The target is a YhbY family RNA-binding protein from Archaea, and the sequence used here may be one domain of it.

Target sequence: MSSVPDRVLKQAKSREFHPSVRIGKSGLTDTVIEEVVNQLKSRELVKVKMNKGLFEREQRSEVWSYIANETKSTLVLQRGNIGVLWRS

The site is formed by two helical stretches and the loops beside them. The helices contribute Asp30, Glu58, Gln59, Glu62, Val63, Tyr66, Asn69 and Glu70, and the loops contribute Gly27, Leu28, Thr29, Leu54 and Phe55. It is a mixed surface, with greasy and aromatic side chains set among several acids.

The binder is a 92-residue helical minibinder that meets this site with its first two helices and the loop between them.

Starting design: MSLEELVEQAMRALEAMKNMNPRVQRRFVQQTIERERRMARRNGENFRELLELLEEFIESFEERGSLSAEELDRFFRRFQRLSRRLRRRRRQ

Modelled complex:
């Protein structure tokens, strides 16, 4: 994972790119993981939003890494409670 | 990673597990806590206290399949005490 194309980074940062998966009050579940996997079958990028308060700042990087590993994708943007996963 | 950093990483992992269902907890432990155990084992005697605590955690987790918030808090406090001891040694 040494480089991400500028095209992908630009898309990941776009204000028109809205979350399509949410981690809600039920927490991080296998259903959420499956939803990300399914969306990545037809989309190059998936934006995930975590509900505020589910994970503290110190925890989030490890949680995003876990999600990326489980969905066989690359985390290309992490900002607050938002992460963007890329199917390279 | 330093010993202190691994102890703090374990603490963060246990807190994150409180917001995961049992199936995700199991896979998360495999990707995180198991990796820490392997790292601690490779780093020799200085990491012995951390290794022992990680092994107790993994064994308890394997016996039960998942851990409640209360059980996670009990382990968290044990890691926290280790972290505090390590910080005191560096200051001295």
């Amino acid at each position: 994972m040494s480089s991400v194309p500028d095209r992908v980074l630009k898309q990941a940062k776009s204000r028109e790119f809205h979350p399509s998966v949410r981690i809600g009050k039920s927490g991080l579940t296998d259903t959420v993981i499956e939803e990300v996997v399914n969306q990545l079958k037809s989309r190059e990028l998936v934006k995930v939003k975590m509900n505020k308060g589910l994970f503290e700042r110190e925890q989030r990087s490890e949680v995003w890494s876990y999600i990326a590993n489980e969905t066989k994708s690359t985390l290309v943007l992490q900002r607050g409670n938002i992460g963007v996963l890329w199917r390279s | 990673m330093s010993l202190e950093e691994l102890v703090e990483q374990a603490m963060r992992a246990l807190e994150a597990m409180k917001n995961m269902n049992p199936r995700v907890q199991r896979r998360f432990v495999q990707q995180t806590i198991e990796r820490e155990r392997r790292m601690a084992r490779r780093n020799g005697e200085n990491f012995r206290e951390l290794l022992e605590l990680l092994e107790e955690f993994i064994e308890s987790f394997e016996e039960r399949g998942s851990l409640s918030a209360e059980e996670l808090d009990r382990f968290f406090r044990r890691f926290q005490r280790l972290s505090r001891r390590l910080r005191r040694r560096r200051r001295q």

Everything below is computed: a model predicts each structure and judges each interface, and nothing has been measured in an assay. "The parent" is the best design so far, and every variant is built on it and compared with it.

### Variant 1: Val24 and Arg27

Note: valine 24 to phenylalanine with arginine 27 to leucine is expected to weaken the complex with the target severely. In the parent, both residues sit on the binder's helix 2. Val24 packs against target Leu28, Thr29, Asp30 and Tyr66, while Arg27 lies on Tyr66 and forms a salt bridge with Glu70. The variant has no reliable predicted pose, so its new contacts can't be read. Leucine can't replace the lost charge pairing, which probably contributes. The parent stands.

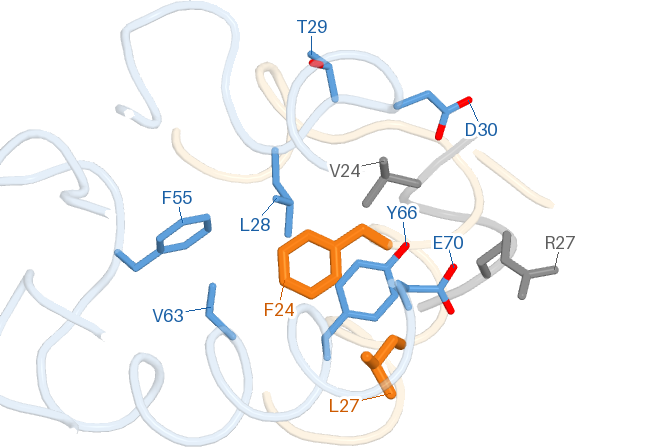
Valine 24 to phenylalanine and arginine 27 to leucine, old side chains gray and new ones orange, with target Leu28, Thr29, Asp30, Phe55, Val63, Tyr66 and Glu70 in blue. In every panel, a dashed line is a polar contact in that particular model; the description keeps to bonds found in a majority of the models.

### Variant 2: Arg12

With arginine 12 to alanine applied, binding to the target is presumably enhanced. Arg12, on helix 1, packs against target Glu58 and hydrogen-bonds to its backbone. Ala12 gives up that bond but still packs on Glu58 and now reaches Gln59. Elsewhere, binder Gln9 comes to rest on target Glu62, and binder Glu36 ends up near the same acid, like charge facing like. A small side chain may simply suit this spot better than a long one. Ala12 is carried forward.

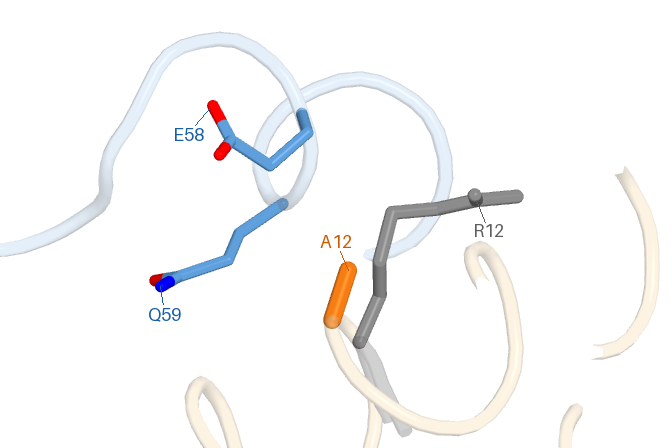
Arginine 12 to alanine, beside target Glu58 and Gln59.

### Variant 3: Asn19, Arg35 and Ser83

The sequence containing asparagine 19 to glutamine, arginine 35 to serine and serine 83 to tyrosine is predicted to bind the target more tightly. On helix 1, Gln19 keeps the backbone pairing with target Leu28 and the packing on Leu54 and Phe55, but loses a side-chain hydrogen bond to the Leu54 backbone. Ser35 loses a salt bridge with Glu62, and residue 83 has no steady contact either way. The one gain is a hydrogen bond from the backbone of binder Ala13 to Glu62. These contacts don't clearly explain the improvement, nor say which edit earns it. All three are carried forward.

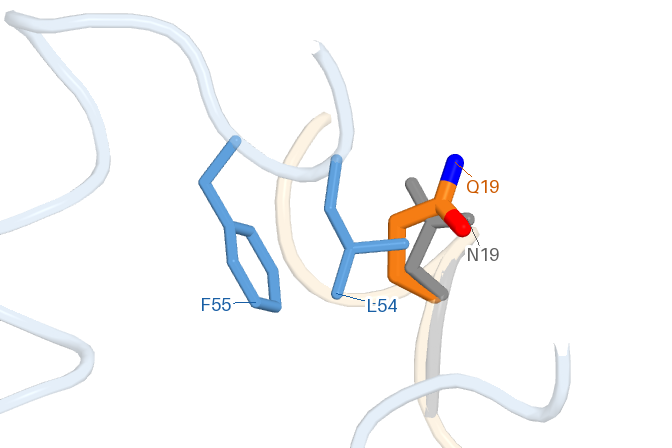
Asparagine 19 to glutamine, near target Leu54 and Phe55.

### Variant 4: Val24 and Gln31

Note: valine 24 to glutamate with glutamine 31 to alanine is expected to weaken the complex with the target severely. Val24 still packs on Leu28, Thr29, Asp30 and Tyr66 in the parent. Gln31, further along helix 2, lies against Tyr66 and Asn69 and hydrogen-bonds to Asn69 and Glu70. The model can't place the variant with confidence. A glutamate near target Asp30 would likely be repelled, though the loss of Gln31 may matter too. The parent is kept.

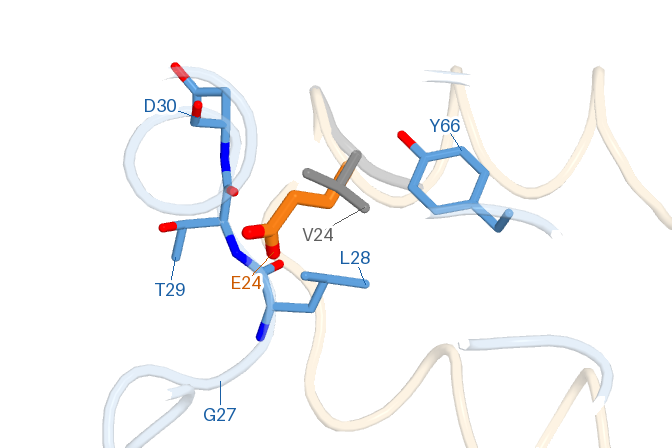
Valine 24 to glutamate, laid onto the earlier design's pose, with target Gly27, Leu28, Thr29, Asp30 and Tyr66.

### Variant 5: Val24, Ser68 and Arg87

With valine 24 to threonine, serine 68 to aspartate and arginine 87 to glutamate applied, binding to the target is presumably much reduced. Only Val24 touches the target in the parent; Ser68 and Arg87 have no steady contact with it. The variant yields no trustworthy pose. Threonine is close to valine in size but more polar, which may suit this partly greasy pocket less well, although the other two edits can't be excluded. The parent is unchanged.

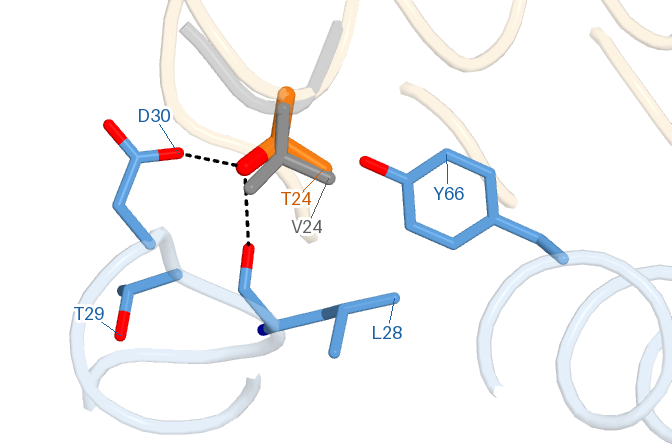
Valine 24 to threonine, with target Leu28, Thr29, Asp30 and Tyr66.

### Variant 6: Glu36 and Phe76

The sequence containing glutamate 36 to histidine and phenylalanine 76 to histidine is predicted to bind the target more tightly. Glu36, on helix 2, sits close to target Glu62, acid against acid; His36 hydrogen-bonds to Glu62 instead. Residue 76 makes no steady contact before or after. Some contacts disappear: Ala13's backbone bond to Glu62, Glu15's packing on Gln59, and Phe28's packing on Glu62. Relief of the like-charge clash is a plausible reason for the gain, but the edits are not separated. Both are carried forward.

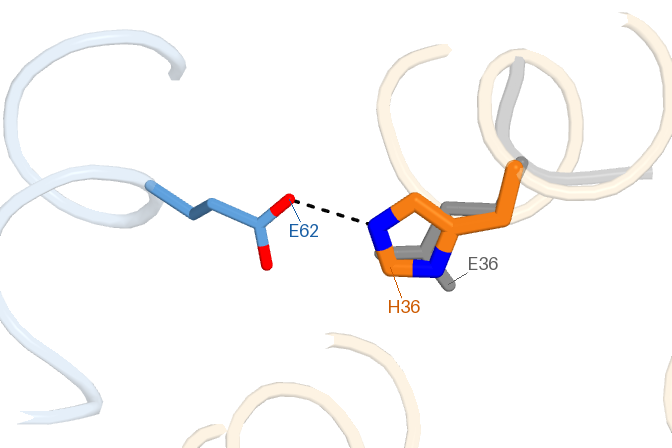
Glutamate 36 to histidine, facing target Glu62.

### Variant 7: Asn21, Val24 and Arg74

Note: asparagine 21 to glutamate, valine 24 to threonine and arginine 74 to alanine together are expected to weaken the complex with the target severely. Thr24 bonds to the Leu28 backbone but no longer packs on Thr29 or Asp30. Asn21, in the loop after helix 1, loses its backbone pairing with Leu28 on becoming glutamate; Glu21 still packs on Thr29 and bonds to the Asp30 backbone, but brings a negative charge near that acid. Arg27 gains a salt bridge with Asp30, and residue 74 touches nothing steadily. The lost packing at position 24 may weigh most. The parent stays.

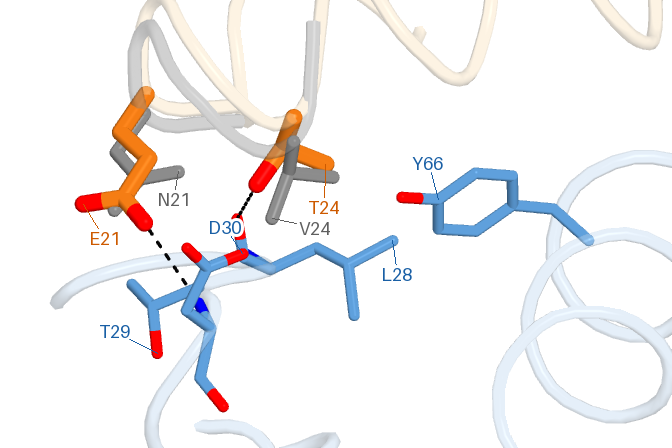
Valine 24 to threonine and asparagine 21 to glutamate, with target Leu28, Thr29, Asp30 and Tyr66.

### Variant 8: Arg27 and Gln31

With arginine 27 to phenylalanine and glutamine 31 to glutamate applied, binding to the target is presumably much reduced. In the parent, Arg27 packs on Tyr66 and pairs with Glu70, while Gln31 packs on Tyr66 and hydrogen-bonds to Asn69 and Glu70. No dependable pose emerges for the variant. It removes a positive charge and adds a negative one beside target Glu70, a likely source of repulsion. The parent is retained.

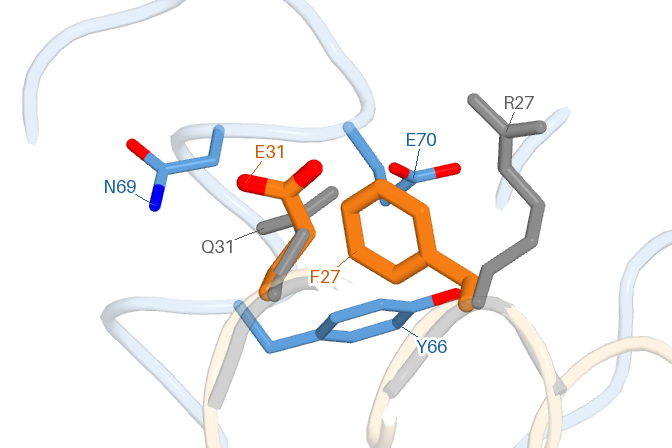
Arginine 27 to phenylalanine and glutamine 31 to glutamate, laid onto the earlier design's pose, with target Tyr66, Asn69 and Glu70.

### Variant 9: Gln9 and Val24

The sequence containing glutamine 9 to alanine and valine 24 to threonine is predicted to bind the target much more loosely. Residue 9 has only a marginal contact with Glu62, before and after. Thr24 hydrogen-bonds to the backbones of Leu28 and Asp30, yet its packing shrinks to Leu28 and Tyr66. Asn21's backbone pairing with Leu28, Thr32's packing on Glu62 and His36's bond to Glu62 all vanish, while Glu15 gains packing on Gln59. The new polar bonds apparently don't repay the lost packing. The parent remains.

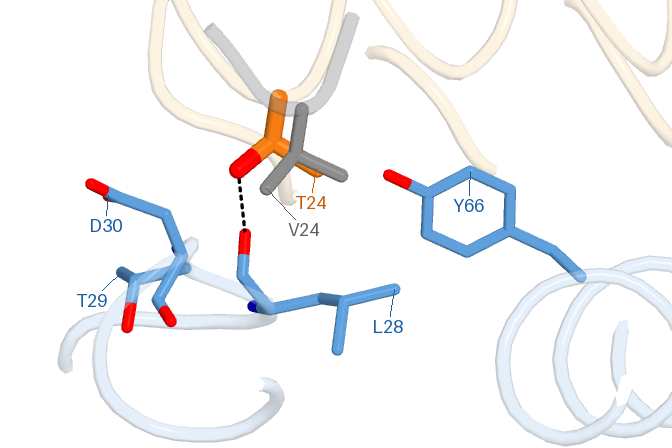
Valine 24 to threonine, with target Leu28, Thr29, Asp30 and Tyr66.

### Variant 10: Val24

Note: valine 24 to alanine is expected to weaken the complex with the target severely. This edit stands alone, so the predicted loss belongs to position 24. The parent's valine packs on Leu28, Thr29, Asp30 and Tyr66; the alanine variant has no confident placement. Alanine is nonpolar too, so its smaller size is the likely problem. The parent is kept.

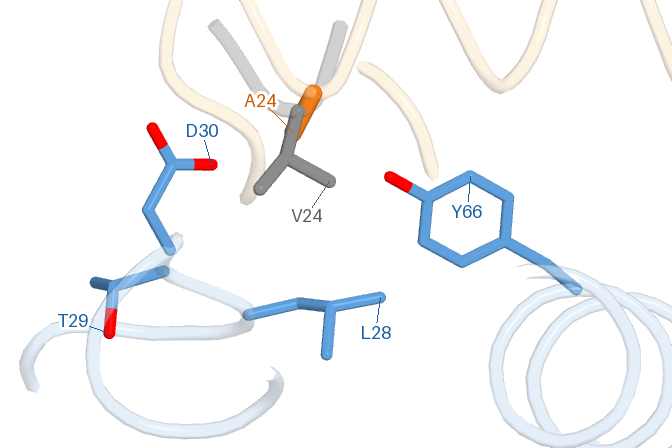
Valine 24 to alanine, with target Leu28, Thr29, Asp30 and Tyr66.

### Variant 11: Glu15 and Asn21

With glutamate 15 to methionine and asparagine 21 to glutamate applied, binding to the target is presumably maintained. Residue 15 only grazes Gln59 in either form. Glu21 keeps the backbone pairing with Leu28 and the packing on Thr29, and bonds to the Asp30 backbone despite the nearby like charge. Val24 adds packing on target Ile33 and Arg27 a salt bridge with Asp30, while Arg23's packing on Asp30 and the contacts of Thr32 and His36 with Glu62 are lost. Gains and losses seem to offset. With no improvement, neither edit is carried forward.

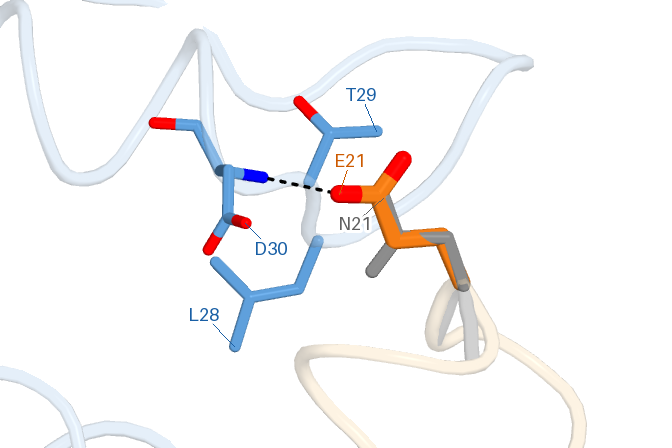
Asparagine 21 to glutamate, with target Leu28, Thr29 and Asp30.

### Variant 12: Glu8, Asn21 and Val24

The sequence containing glutamate 8 to arginine, asparagine 21 to glutamate and valine 24 to threonine is predicted to bind the target much more loosely. Residue 8 has no steady contact in either form. Glu21 loses the backbone pairing with Leu28, and Thr24 again drops its packing on Thr29 and Asp30. Arg27 gains a salt bridge with Asp30 as Arg23 stops packing there. Glu21 is tolerated in the previous variant, so threonine 24 is the likelier culprit, though arginine 8 is untested alone. The parent stands.

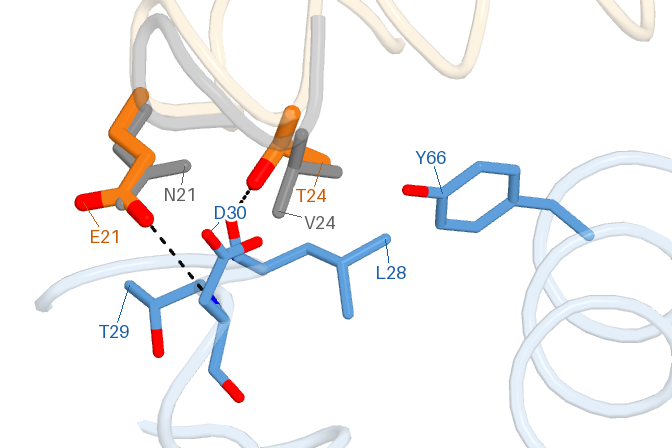
Valine 24 to threonine and asparagine 21 to glutamate, with target Leu28, Thr29, Asp30 and Tyr66.

### Variant 13: Ala12, Arg23 and Arg27

Note: alanine 12 to arginine, arginine 23 to glutamate and arginine 27 to methionine together are expected to weaken the complex with the target severely. The parent's Arg23 packs on and salt-bridges Asp30, and Arg27 does the same for Glu70 while covering Tyr66. The variant's pose is too uncertain to interpret. Losing two positive charges opposite target acids is a probable cause; the return of arginine 12 can't be judged separately. The parent is unchanged.

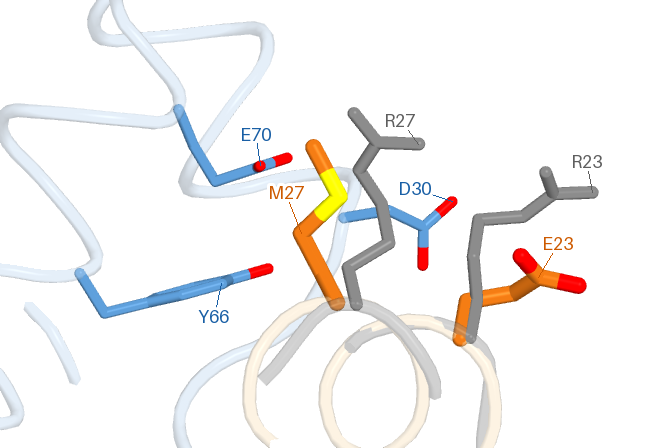
Arginine 27 to methionine and arginine 23 to glutamate, laid onto the earlier design's pose, with target Asp30, Tyr66 and Glu70.

### Variant 14: Glu15, Met20 and Arg23

With glutamate 15 to phenylalanine, methionine 20 to lysine and arginine 23 to tryptophan applied, binding to the target is presumably much reduced. Met20, in the loop, packs on Leu28 in the parent, and Arg23 pairs with Asp30. The model finds no convincing arrangement for the variant. Lysine is a poor match for greasy Leu28, and tryptophan can't form the salt bridge; either could contribute. The parent is retained.

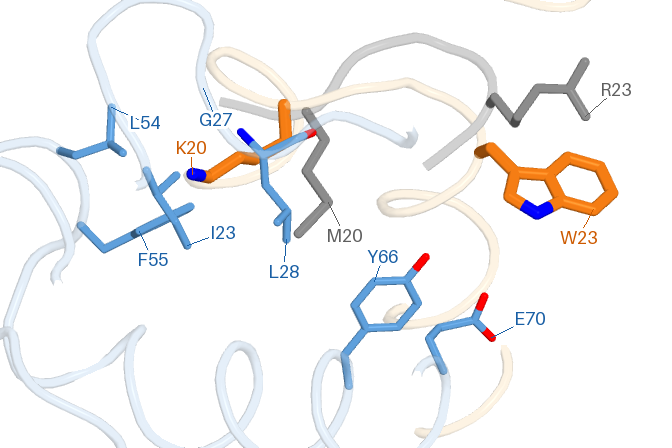
Methionine 20 to lysine and arginine 23 to tryptophan, laid onto the earlier design's pose, with target Ile23, Gly27, Leu28, Leu54, Phe55, Tyr66 and Glu70.

### Variant 15: Phe28 and Thr32

The sequence containing phenylalanine 28 to leucine and threonine 32 to arginine is predicted to bind the target much more loosely. Both sit on helix 2. Leu28 of the binder still packs on target Tyr66, and Arg32 swaps packing on Glu62 for a salt bridge with it. Glu15 gains packing on Gln59, but Ala12 loses its own there and His36 loses its bond to Glu62. Such modest changes don't account for so large a drop; losing an aromatic ring against Tyr66 may be part of it. The parent remains.

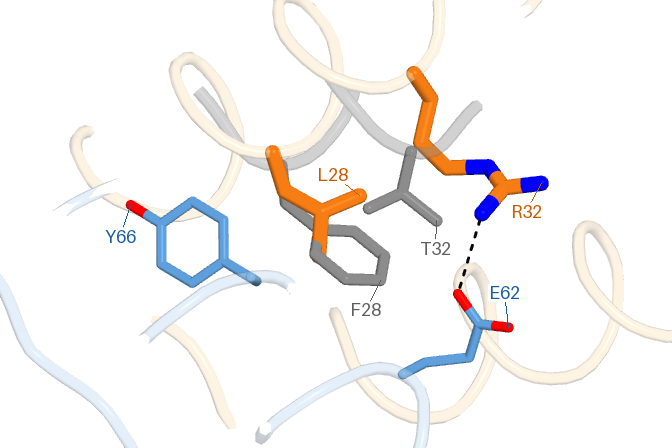
Phenylalanine 28 to leucine and threonine 32 to arginine, with target Glu62 and Tyr66.

### Variant 16: Met20, Val24 and Arg27

Note: methionine 20 to phenylalanine, valine 24 to tyrosine and arginine 27 to phenylalanine together are expected to weaken the complex with the target severely. Three neighbouring contacts change at once: Met20 on Leu28, Val24 on its four-residue patch, and Arg27 on Tyr66 and Glu70. The predicted pose can't be trusted. Added aromatic bulk probably fits poorly here, and the charge pairing with Glu70 is gone. The parent is kept.

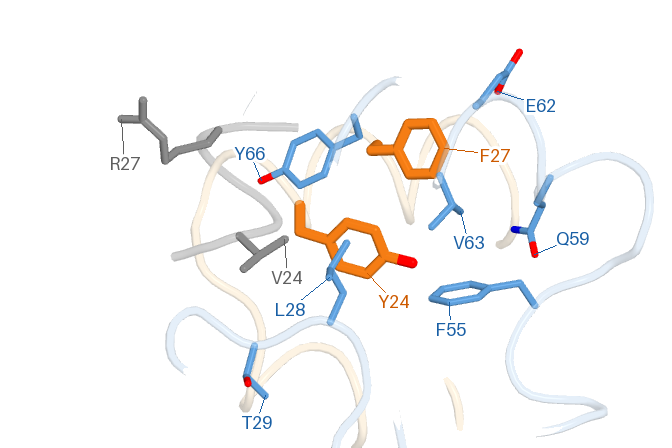
Valine 24 to tyrosine and arginine 27 to phenylalanine, with target Leu28, Thr29, Phe55, Gln59, Glu62, Val63 and Tyr66.

### Variant 17: Glu15, Met20 and His36

With glutamate 15 to asparagine, methionine 20 to isoleucine and histidine 36 to asparagine applied, binding to the target is presumably much reduced. The parent's Met20 packs on Leu28, His36 hydrogen-bonds to Glu62, and Glu15 has only slight contact with Gln59. Without a confident pose, the contacts can't explain the loss or divide it among the edits. The parent stands.

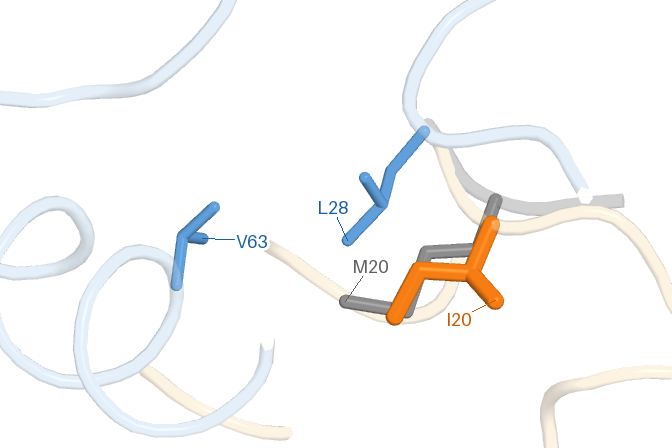
Methionine 20 to isoleucine, with target Leu28 and Val63.

### Variant 18: Ala13 and Gln19

The sequence containing alanine 13 to glycine and glutamine 19 to methionine is predicted to bind the target more loosely, a plain loss rather than a drastic one. Met19 keeps the backbone pairing with Leu28 and the packing on Leu54 and Phe55, and adds Gly27. Residue 13 barely meets Glu62 either way. The losses lie on helix 2: Gln31 leaves Tyr66 and its bond to Asn69, and Thr32 leaves Glu62. Glu15 gains packing on Gln59. Why these edits disturb helix 2 isn't evident from the contacts. The parent is unchanged.

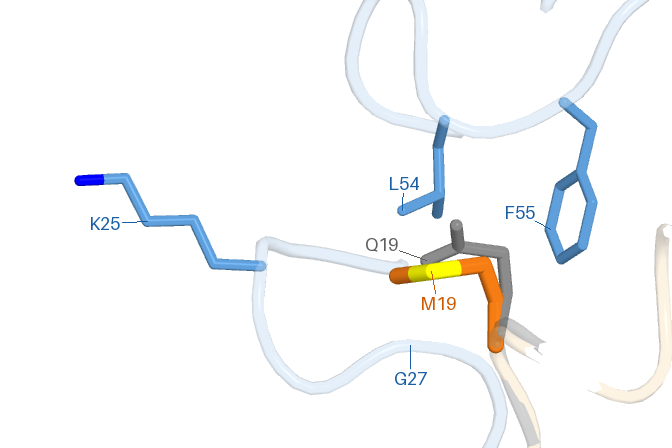
Glutamine 19 to methionine, with target Lys25, Gly27, Leu54 and Phe55.

### Variant 19: Met20, Asn21 and Phe28

Note: methionine 20 to phenylalanine, asparagine 21 to leucine and phenylalanine 28 to methionine together are expected to weaken the complex with the target severely. In the parent, Met20 packs on Leu28, Asn21 packs on Thr29 and hydrogen-bonds to Asp30, and Phe28 packs on Tyr66. The variant has no pose worth reading. Leucine can't make the polar side-chain bond to Asp30, one likely contributor among three. The parent is retained.

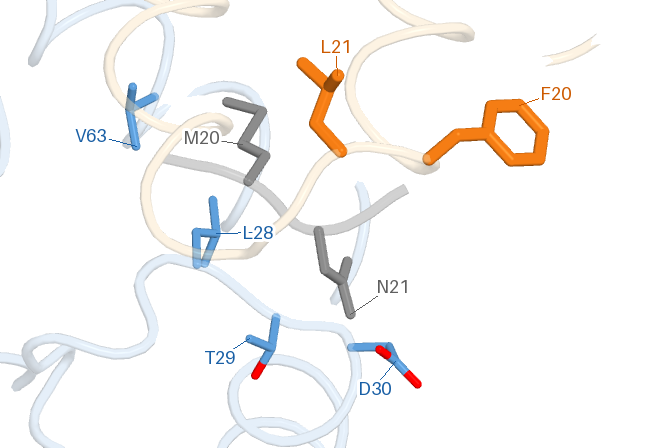
Asparagine 21 to leucine and methionine 20 to phenylalanine, laid onto the earlier design's pose, with target Leu28, Thr29, Asp30 and Val63.

### The final design

The best design is the parent left by variant 6. It carries alanine 12, glutamine 19, serine 35, histidine 36, histidine 76 and tyrosine 83, and is predicted to bind far better than the start, with a confident interface.

Final design: MSLEELVEQAMAALEAMKQMNPRVQRRFVQQTIESHRRMARRNGENFRELLELLEEFIESFEERGSLSAEELDRFHRRFQRLYRRLRRRRRQ

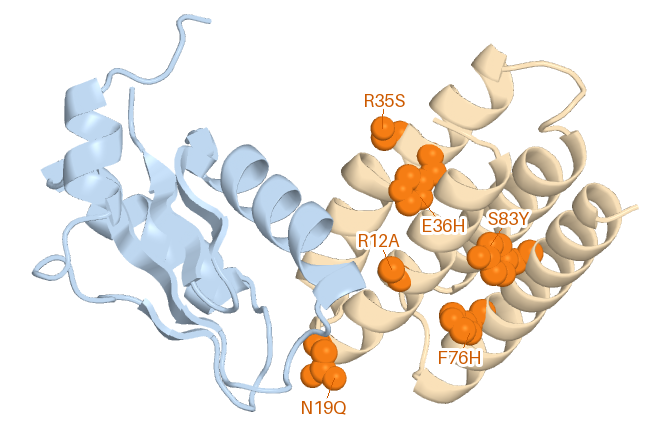
The whole final complex, target pale blue and binder pale orange, with the side chains that differ from the start as orange spheres.

### What this target wants from a binder

The predictions favor a medium-sized, nonpolar side chain at position 24, against target Leu28, Thr29, Asp30 and Tyr66. Alanine alone is enough to cost a great deal there, and threonine, glutamate, phenylalanine and tyrosine all appear only in variants that fare far worse.

Around that centre, the target's acids favor positive or hydrogen-bonding partners. Arginine 23 faces Asp30 and arginine 27 faces Glu70; every variant that replaces either does far worse, though always with other edits. Glutamine 31 suits Tyr66, Asn69 and Glu70, with the same caveat. Near Glu62, histidine 36 looks better than glutamate, although it arrived together with histidine 76.

On helix 1, a small alanine at position 12 is favored over arginine, the clearest single gain. Glutamine 19 belongs to an improved set, but its own share is unknown. In the loop, methionine 20 against Leu28 is best kept, as lysine, phenylalanine and isoleucine occur only in failing combinations. Position 21 seems more forgiving: glutamate is tolerated in one pairing, while leucine appears only in a losing trio. Phenylalanine 28 on Tyr66 also looks worth keeping.

What to avoid, then, is resizing or polarizing position 24, stripping positive charge opposite Asp30 and Glu70, and placing an acid beside Glu62. A new contact, even a salt bridge, is no guarantee of a better predicted complex.